Editing a nanobody against dienelactone hydrolase

Target, dienelactone hydrolase from Bacillaceae: MNNCEVQNTTILVIHEIYGINNHIKDICNNLKESGFTVICPNLLGKTENFCYEDENKAYRHFVDMIGFEFAADQIITLAKELRSSSSNFYILGFSIGATIAWLCSKYNRLFDGVIGFYGSRIRDYLEVIPQCETLLFFPMKEKSFDPDIIINKLNTKNMTQIIQVEGVHGFTDQSTPYYDQASSEYCYQEMFDFILKQNHKKRNKRKLNNQS

Starting nanobody: QVQLVESGGGSVQAGGSLRLSCAASGSISFILDMGWFRQAPGKEREGVAALDKVLRYQYYANSVKGRFTVSLDNAKNTVYLQMNSLKPEDTALYYCAATTIGPGDTLDESEYEYWGQGTQVTVSA

Backbone model:
Amino acid sequence: MNNCEVQNTTILVIHEIYGINNHIKDICNNLKESGFTVICPNLLGKTENFCYEDENKAYRHFVDMIGFEFAADQIITLAKELRSSSSNFYILGFSIGATIAWLCSKYNRLFDGVIGFYGSRIRDYLEVIPQCETLLFFPMKEKSFDPDIIINKLNTKNMTQIIQVEGVHGFTDQSTPYYDQASSEYCYQEMFDFILKQNHKKRNKRKLNNQS
Amino acid sequence: QVQLVESGGGSVQAGGSLRLSCAASGSISFILDMGWFRQAPGKEREGVAALDKVLRYQYYANSVKGRFTVSLDNAKNTVYLQMNSLKPEDTALYYCAATTIGPGDTLDESEYEYWGQGTQVTVSA
Repeated sequence: MNNCEVQNTTILVIHEIYGINNHIKDICNNLKESGFTVICPNLLGKTENFCYEDENKAYRHFVDMIGFEFAADQIITLAKELRSSSSNFYILGFSIGATIAWLCSKYNRLFDGVIGFYGSRIRDYLEVIPQCETLLFFPMKEKSFDPDIIINKLNTKNMTQIIQVEGVHGFTDQSTPYYDQASSEYCYQEMFDFILKQNHKKRNKRKLNNQS
Repeated sequence: QVQLVESGGGSVQAGGSLRLSCAASGSISFILDMGWFRQAPGKEREGVAALDKVLRYQYYANSVKGRFTVSLDNAKNTVYLQMNSLKPEDTALYYCAATTIGPGDTLDESEYEYWGQGTQVTVSA
């Protein structure tokens, strides 16, 4: 990864139902090592994360005590404060965080791009019309629904790119049996290419405007 | 990148009060959490209080609940620790800390990226 190409890029990372655990910390640290400025708010409102064995409890806590729309509103408030300090600004979400990131895509001139991994609850918010380039990764299999159904509906949306890979929900998480190394590495490479492409387009647009 | 400067330490008698300040400078727009930690002579550094800027939650160690209050001046990006009813066991070097990645454990020092040099608080019997 060429550090010069990412140095003025901020990534707002939105965690999964478990909180900012080792999986999310590893993602944030890897992005920092690649040269990005990384911000990751804790949205649980608790002093401790949930363990993986408490999946149902973690999900109920999020849905019942926080909620997708409230979380998205908090993230938008934060993002508006950060926009002026960021040359290139992206939101990256995993699971519930991907759905939150999807909800945030409807705001014009806030993010340069939206990236989501296995956002299964995006299916509940299909009325959203993205106002920036949006890249969504889905596995071939999900426990509670057929991903092809959501992908078919999302393919009709402007500015929305879908990539489907082998694996199941959570395929990026090295600490679980759901980890799929090939799919994870492929998706991260596609994400980096997406970010660099959008940064390049934005720089070229500014160059043309200054010459006109 | 982020610089933290503590002030307001000093010596007081037991039962007294002090107010610590921590001014953040540099790339401060990205700071999400700020906290106070302390290290008494011969002891490990421990979390005292912390504040979450996004959800505006405040967190306290059990040993200081009801006596200490953490607060934030958003305009100055300065966090405060109001310390009342001070006890000799509160004697310590007090550090300010900050992070751009929200803590999973808000009073665990390993969760914080940026640190000040510390300010001494001494409480005499």

The target site centres on the strand from Thr37 to Cys40 and the loop from Pro41 to Lys46. Nearby helices supply charged Lys25 and Lys32 and nonpolar Ile75, Leu78 and Leu82. All structures and changes in binding here come from computation, not measurement.

Edits always refer to the nanobody, and numbering is sequential along each chain. Each mutant is built from and compared with the template, the best design so far, which changes only where stated.

1. Problem: Leu32 in CDR1 rests against target Ile39, Cys40, Pro41 and Leu78. Does p.Leu32Tyr make the association less stable? Solution: Yes, it is predicted to become far less stable. Tyrosine touches target Pro41 and Asn42 and hydrogen-bonds to the latter's backbone, which apparently cannot repay the lost nonpolar packing.

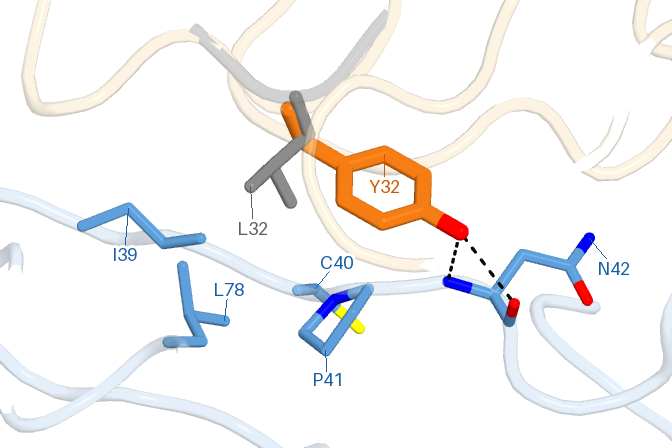
Edit p.Leu32Tyr, old side chain gray and new orange, with target Ile39, Pro41, Asn42 and Leu78 in blue. Here and below, any dashes link polar atoms that lie close in one sampled model; the text follows the consensus of the predictions, so the two can differ.

2. Problem: Phe30 in CDR1 covers target Thr37, Ile39, Leu82 and Ser85, while Gly102 in CDR3 hydrogen-bonds to target Cys40, backbone to backbone. Would p.Phe30His + p.Gly102Phe be worth keeping? Solution: No, predicted binding declines sharply. No reliable bound arrangement emerges, so contacts cannot show which edit is responsible.

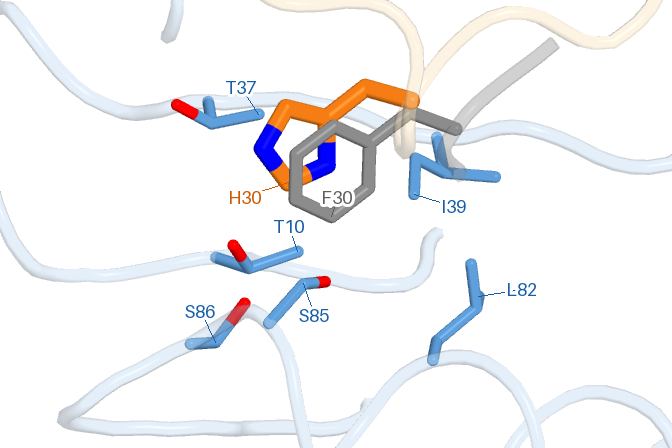
Edit p.Phe30His with target Thr37, Ile39, Leu82 and Ser85.

3. Problem: Thr100 in CDR3 hydrogen-bonds to the target backbone at Val38 and, like Gly102, at Cys40. Is p.Thr100Glu + p.Gly102Arg predicted to strengthen or weaken binding? Solution: It is predicted to weaken it greatly. The new contacts are uncertain, but long, charged side chains may fit poorly where backbones meet.

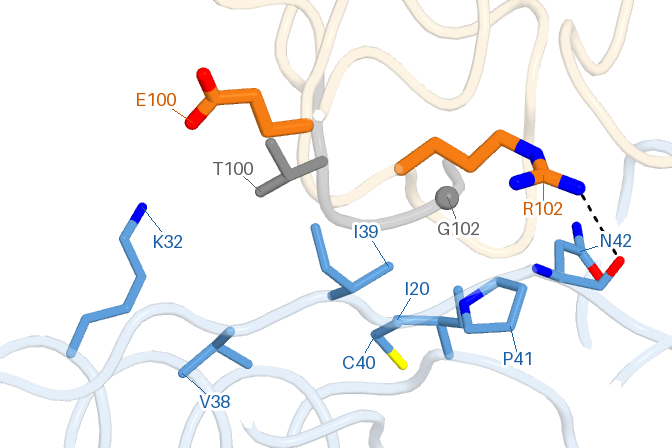
Edits p.Thr100Glu + p.Gly102Arg with target Val38 through Asn42.

4. Problem: Leu55 in CDR2 touches target Leu43, and Ile101 in CDR3 touches target Cys28, Lys32 and Cys40. Does p.Leu55Phe + p.Ile101Lys destabilize the association? Solution: Yes, predicted stability falls. Phenylalanine adds contacts with target Phe70, Ala71 and Gln74, but the new lysine sits near target Lys32. Binder Glu113 loses its salt bridge to that residue, and binder Thr100 its bond to target Cys40. Charge repulsion plausibly outweighs the added packing.

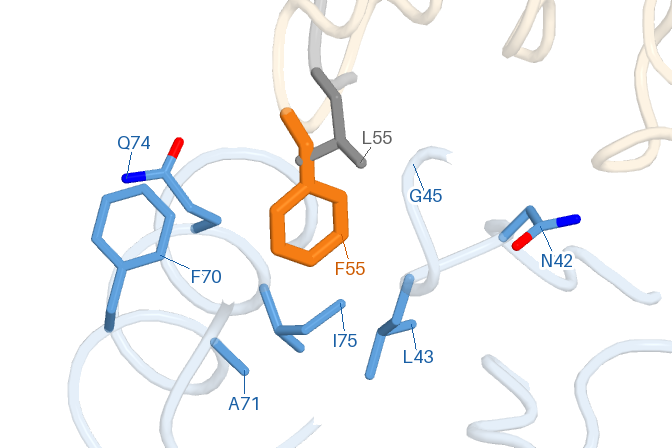
Edit p.Leu55Phe with target Leu43, Phe70, Ala71 and Gln74.

5. Problem: Binder Phe30 spans the target's strand at Thr37 and Ile39 and its helix at Leu82 and Ser85. Would p.Phe30Ser be worth adopting? Solution: No, modelled binding declines. Serine touches only target Ile39, and binder Ser29 loses its hydrogen bond to target Ser85. The replacement seems too short to reach the helix.

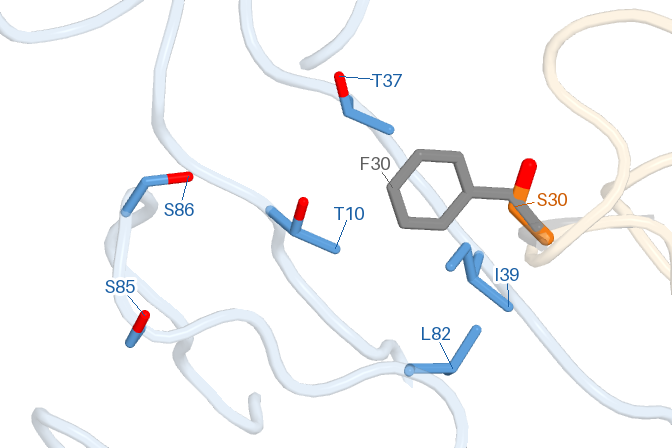
Edit p.Phe30Ser with target Ile39, Leu82 and Ser85.

6. Problem: The backbone of Pro103 in CDR3 hydrogen-bonds to target Asn42. Should p.Pro103Phe strengthen or weaken binding? Solution: It is predicted to weaken it severely. The nanobody cannot be placed with confidence. Exchanging a compact, rigid residue for a bulky aromatic one may disturb the loop's shape.

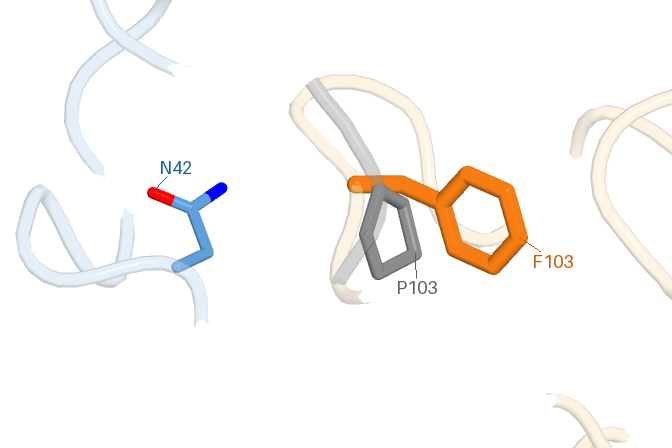
Edit p.Pro103Phe with target Asn42.

7. Problem: Binder Leu32 lies against target Ile39, Cys40, Pro41 and Leu78, and binder Gly102 pairs with the Cys40 backbone. Does p.Leu32Met + p.Gly102Ile make the association less stable? Solution: Yes, much less stable in the prediction. The geometry is unresolved. Branched isoleucine might crowd the backbone pairing, although methionine could also contribute.

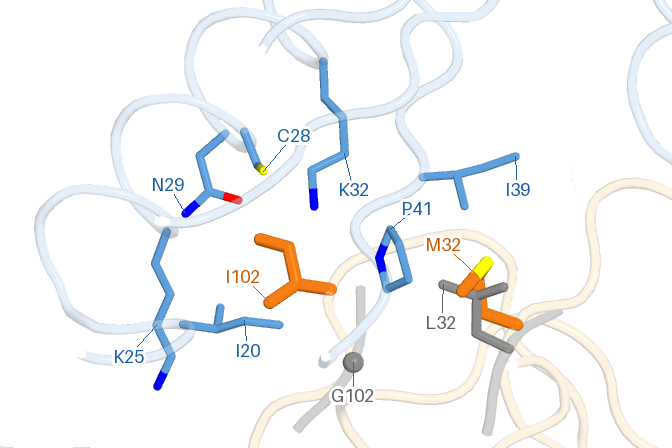
Edits p.Leu32Met + p.Gly102Ile with target Ile20, Cys28, Ile39 and Pro41.

8. Problem: Binder Phe30 occupies the patch around target Ile39 and Leu82, while binder Gly102 bonds to target Cys40. Would p.Phe30Trp + p.Gly102Asn be worth keeping? Solution: No, computed binding drops steeply. Both edits add bulk, but without a dependable structure, crowding is only a guess.

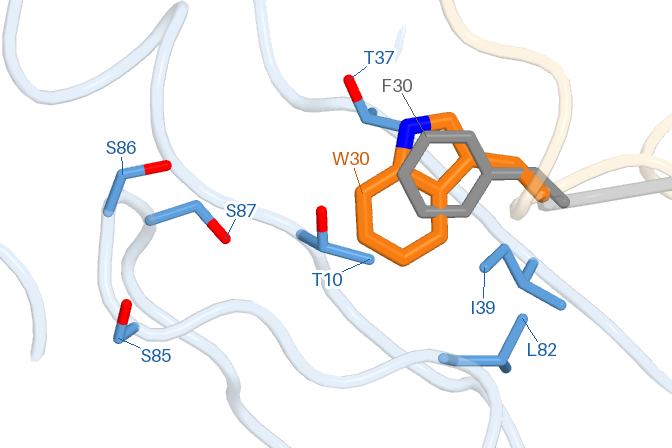
Edit p.Phe30Trp with target Thr10, Ile39, Leu82 and Ser85.

9. Problem: Binder Ile101 nestles against target Cys28, Lys32 and Cys40. Is p.Ile101Leu expected to strengthen or weaken binding? Solution: It is expected to weaken it. Leucine keeps target Cys28 and Lys32 but trades Cys40 for Val38. Since these side chains are isomers, the position of the branch probably matters.

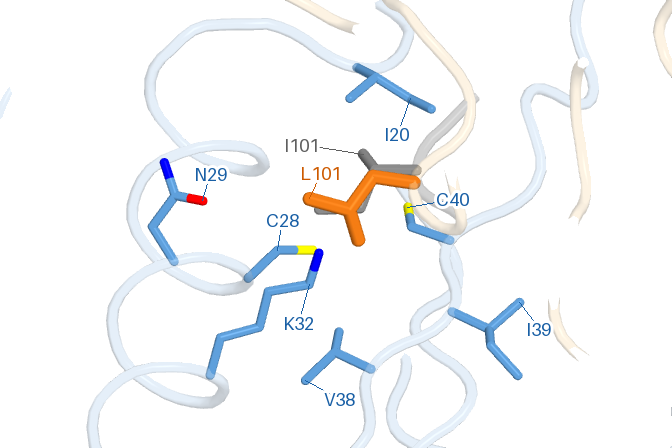
Edit p.Ile101Leu with target Cys28, Lys32, Val38 and Cys40.

10. Problem: Binder Thr100 and Gly102 both bond to the backbone of target Cys40, and the threonine also to that of Val38. Does p.Thr100Leu + p.Gly102Tyr destabilize the complex? Solution: Yes, predicted stability falls a long way. No trustworthy placement results. Losing threonine's hydroxyl, adding a large ring beside the strand, or both could be responsible.

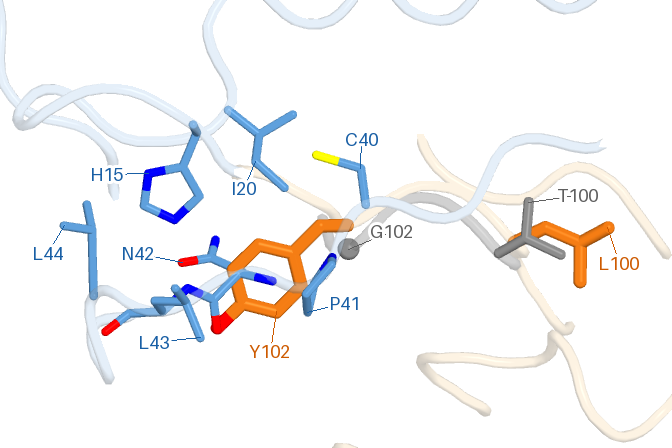
Edits p.Thr100Leu + p.Gly102Tyr laid onto the template's pose, with target Ile20 and Cys40 through Leu44.

11. Problem: Binder Ile101 contacts target Cys28, Lys32 and Cys40, and binder Pro103 bonds to target Asn42. Would p.Ile101Leu + p.Pro103Gly be worth adopting? Solution: No, predicted binding declines greatly, and the interface is ill defined. Leucine alone costs less in mutant 9, suggesting that glycine adds harm, perhaps by loosening the loop.

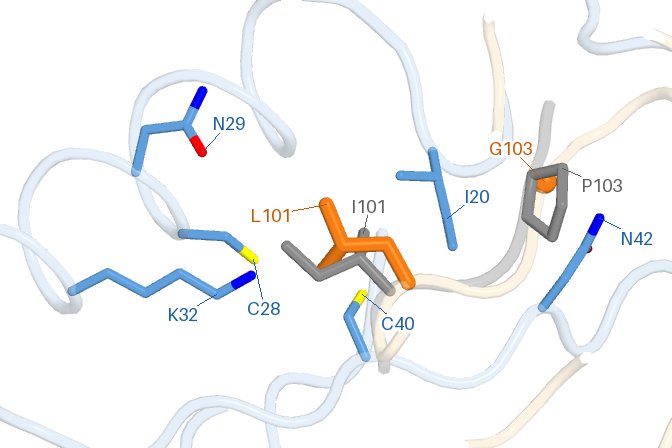
Edits p.Ile101Leu + p.Pro103Gly with target Cys28, Lys32, Cys40 and Asn42.

12. Problem: Binder Gly102 meets the target only through its backbone bond to Cys40. Is p.Gly102Ser predicted to strengthen or weaken binding? Solution: It is predicted to strengthen it. Serine keeps that bond, adds hydrogen bonds to the target backbone at Cys40 and Asn42, and fits against Pro41 and Asn42. It appears small enough to bring in a hydroxyl without parting the backbones. This mutant becomes the template.

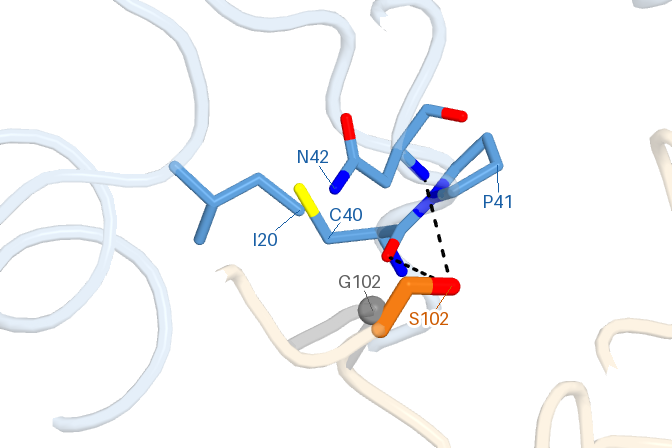
Edit p.Gly102Ser with target Cys40, Pro41 and Asn42.

13. Problem: In CDR2, Arg56 has no lasting target contact, and Tyr57 leans on target Gly45. Does p.Arg56Leu + p.Tyr57Glu make the association less stable? Solution: Yes, the modelled association is far less stable. No clear contacts are available to explain why. The pair removes a ring and makes the loop more negative, and either might matter.

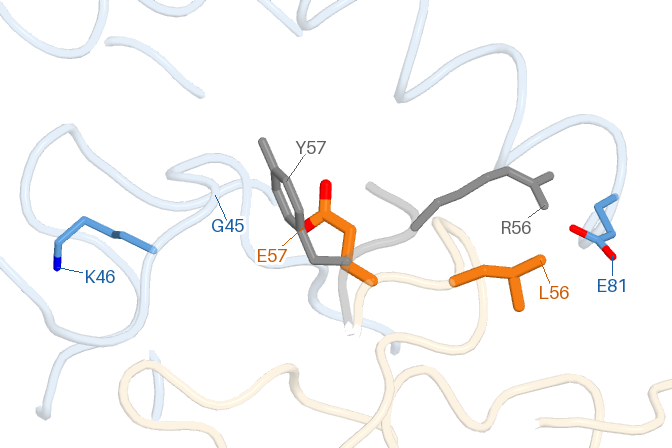
Edits p.Arg56Leu + p.Tyr57Glu with target Gly45, Lys46 and Glu81.

14. Problem: Binder Ser102 engages target Cys40 through Asn42, and binder Pro103 also bonds to Asn42. Would p.Ser102Gly + p.Pro103Ala be worth keeping? Solution: No, predicted binding declines. Both positions retain the bonds made by their backbones, but serine's extra contacts vanish. That loss is a likely cause, though alanine's effect is not isolated.

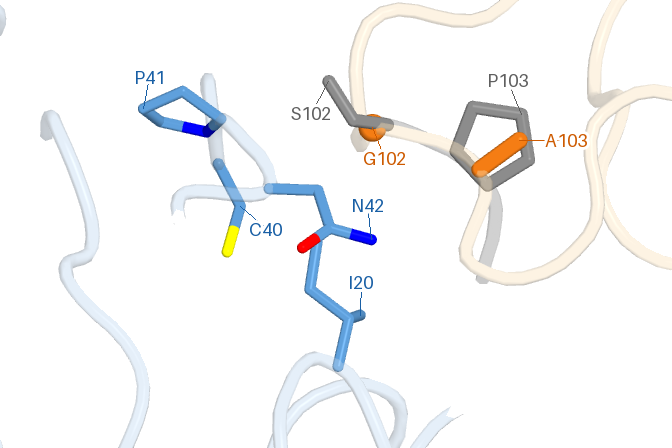
Edits p.Ser102Gly + p.Pro103Ala with target Cys40, Pro41 and Asn42.

15. Problem: Binder Phe30 covers target Thr37, Ile39, Leu82 and Ser85, and binder Tyr57 touches target Gly45. Should p.Phe30Gln + p.Tyr57Gln strengthen or weaken binding? Solution: Neither; predicted binding stays about the same, and the template stands. Gln30 still reaches target Ile39 and Leu82, while Gln57 grazes target Gly45 and Lys46. Binder Ser102 loses its extra bond to target Cys40, and Pro103 its bond to target Asn42. Glutamine's length may preserve enough packing at position 30, but the contacts do not fully explain the tolerance.

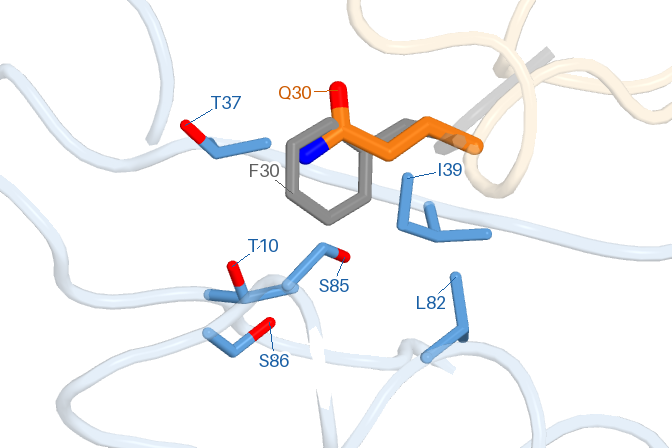
Edit p.Phe30Gln with target Thr37, Ile39 and Leu82.

16. Problem: Val54 in CDR2 touches target Leu78, while Thr106 in CDR3 makes no persistent contact. Does p.Val54Phe + p.Thr106Ala destabilize the association? Solution: No, it is predicted to become more stable. The ring spreads across target Pro41, Asn42, Leu43, Gln74, Ile75 and Leu78. The backbone of binder Gln58 gains a hydrogen bond to target Lys46, though binder Ser102 loses its bond to target Asn42. Filling this largely nonpolar hollow probably helps, but neither edit is tested alone. Both enter the template.

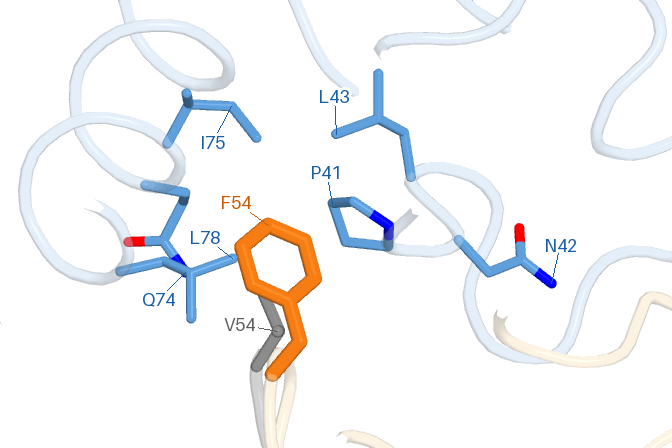
Edit p.Val54Phe with target Pro41, Leu43, Ile75 and Leu78.

17. Problem: Binder Phe30 now touches target Thr10 as well as its earlier partners, and binder Leu32 contacts target Ile39 through Pro41 and Leu78. Would p.Phe30Ser + p.Leu32Ala be worth adopting? Solution: No, computed binding falls sharply. Serine retains only target Ile39, alanine makes no consistent contact, and binder Phe54 loses target Asn42, Leu43 and Gln74. Stripping CDR1 of its packing seems to unsettle CDR2 too.

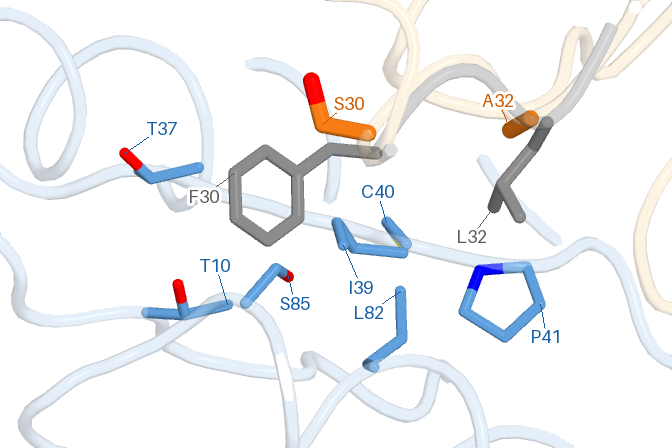
Edits p.Phe30Ser + p.Leu32Ala with target Ile39, Pro41 and Leu82.

18. Problem: Met34 in CDR1 has no sustained target contact, and Leu55 in CDR2 only brushes target Asn42, Leu43, Gly45 and Gln74. Is p.Met34Val + p.Leu55Tyr predicted to strengthen or weaken binding? Solution: It is predicted to strengthen it. Tyrosine settles against target Leu43 and Gly45 and hydrogen-bonds to the Leu43 backbone, while binder Phe54 lets go of target Asn42. A closer fit to the target loop is the likely benefit, though valine may act indirectly. Both edits are kept.

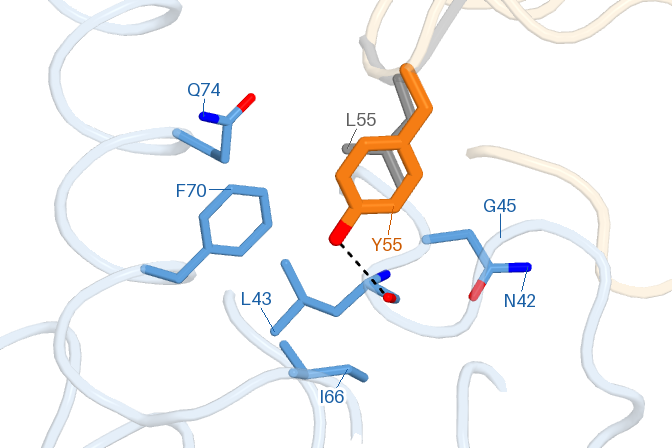
Edit p.Leu55Tyr with target Asn42, Leu43, Gly45 and Gln74.

Mutant 18 is the best design overall. It carries p.Met34Val + p.Val54Phe + p.Leu55Tyr + p.Gly102Ser + p.Thr106Ala and is predicted to bind far better than the starting nanobody, with a confidently modelled interface.

Final sequence: QVQLVESGGGSVQAGGSLRLSCAASGSISFILDVGWFRQAPGKEREGVAALDKFYRYQYYANSVKGRFTVSLDNAKNTVYLQMNSLKPEDTALYYCAATTISPGDALDESEYEYWGQGTQVTVSA

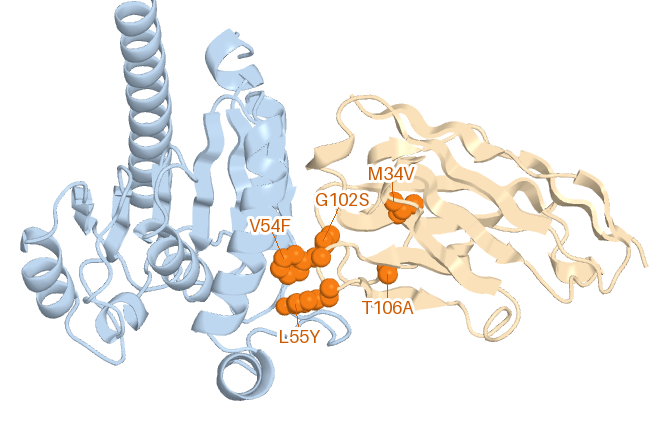
The final complex, target pale blue and binder pale orange, with side chains that differ from the start as orange spheres.

The predictions favor a CDR3 that lies closely along the target strand, pairing backbones at Cys40. They prefer hydrogen-bonding Thr100, branched Ile101, small polar Ser102 and compact Pro103. Binder Glu111 and Glu113 add salt bridges to target Lys25 and Lys32, although neither glutamate is tested by an edit.

Beside this pairing, the predictions favor nonpolar packing from binder Leu32 and a side chain at position 30 long enough to reach target Leu82, such as phenylalanine or possibly glutamine. In CDR2 they favor Phe54 between the target's loop and helix, and Tyr55 bonding to the loop backbone, each introduced alongside another edit.

They argue against serine at binder position 30, tyrosine at 32, leucine at 101 and phenylalanine at 103. Paired edits also caution against positive charge near target Lys32, alanine at binder position 32, glycine at 103, Leu56 combined with Glu57, and side chains much larger than serine at 102.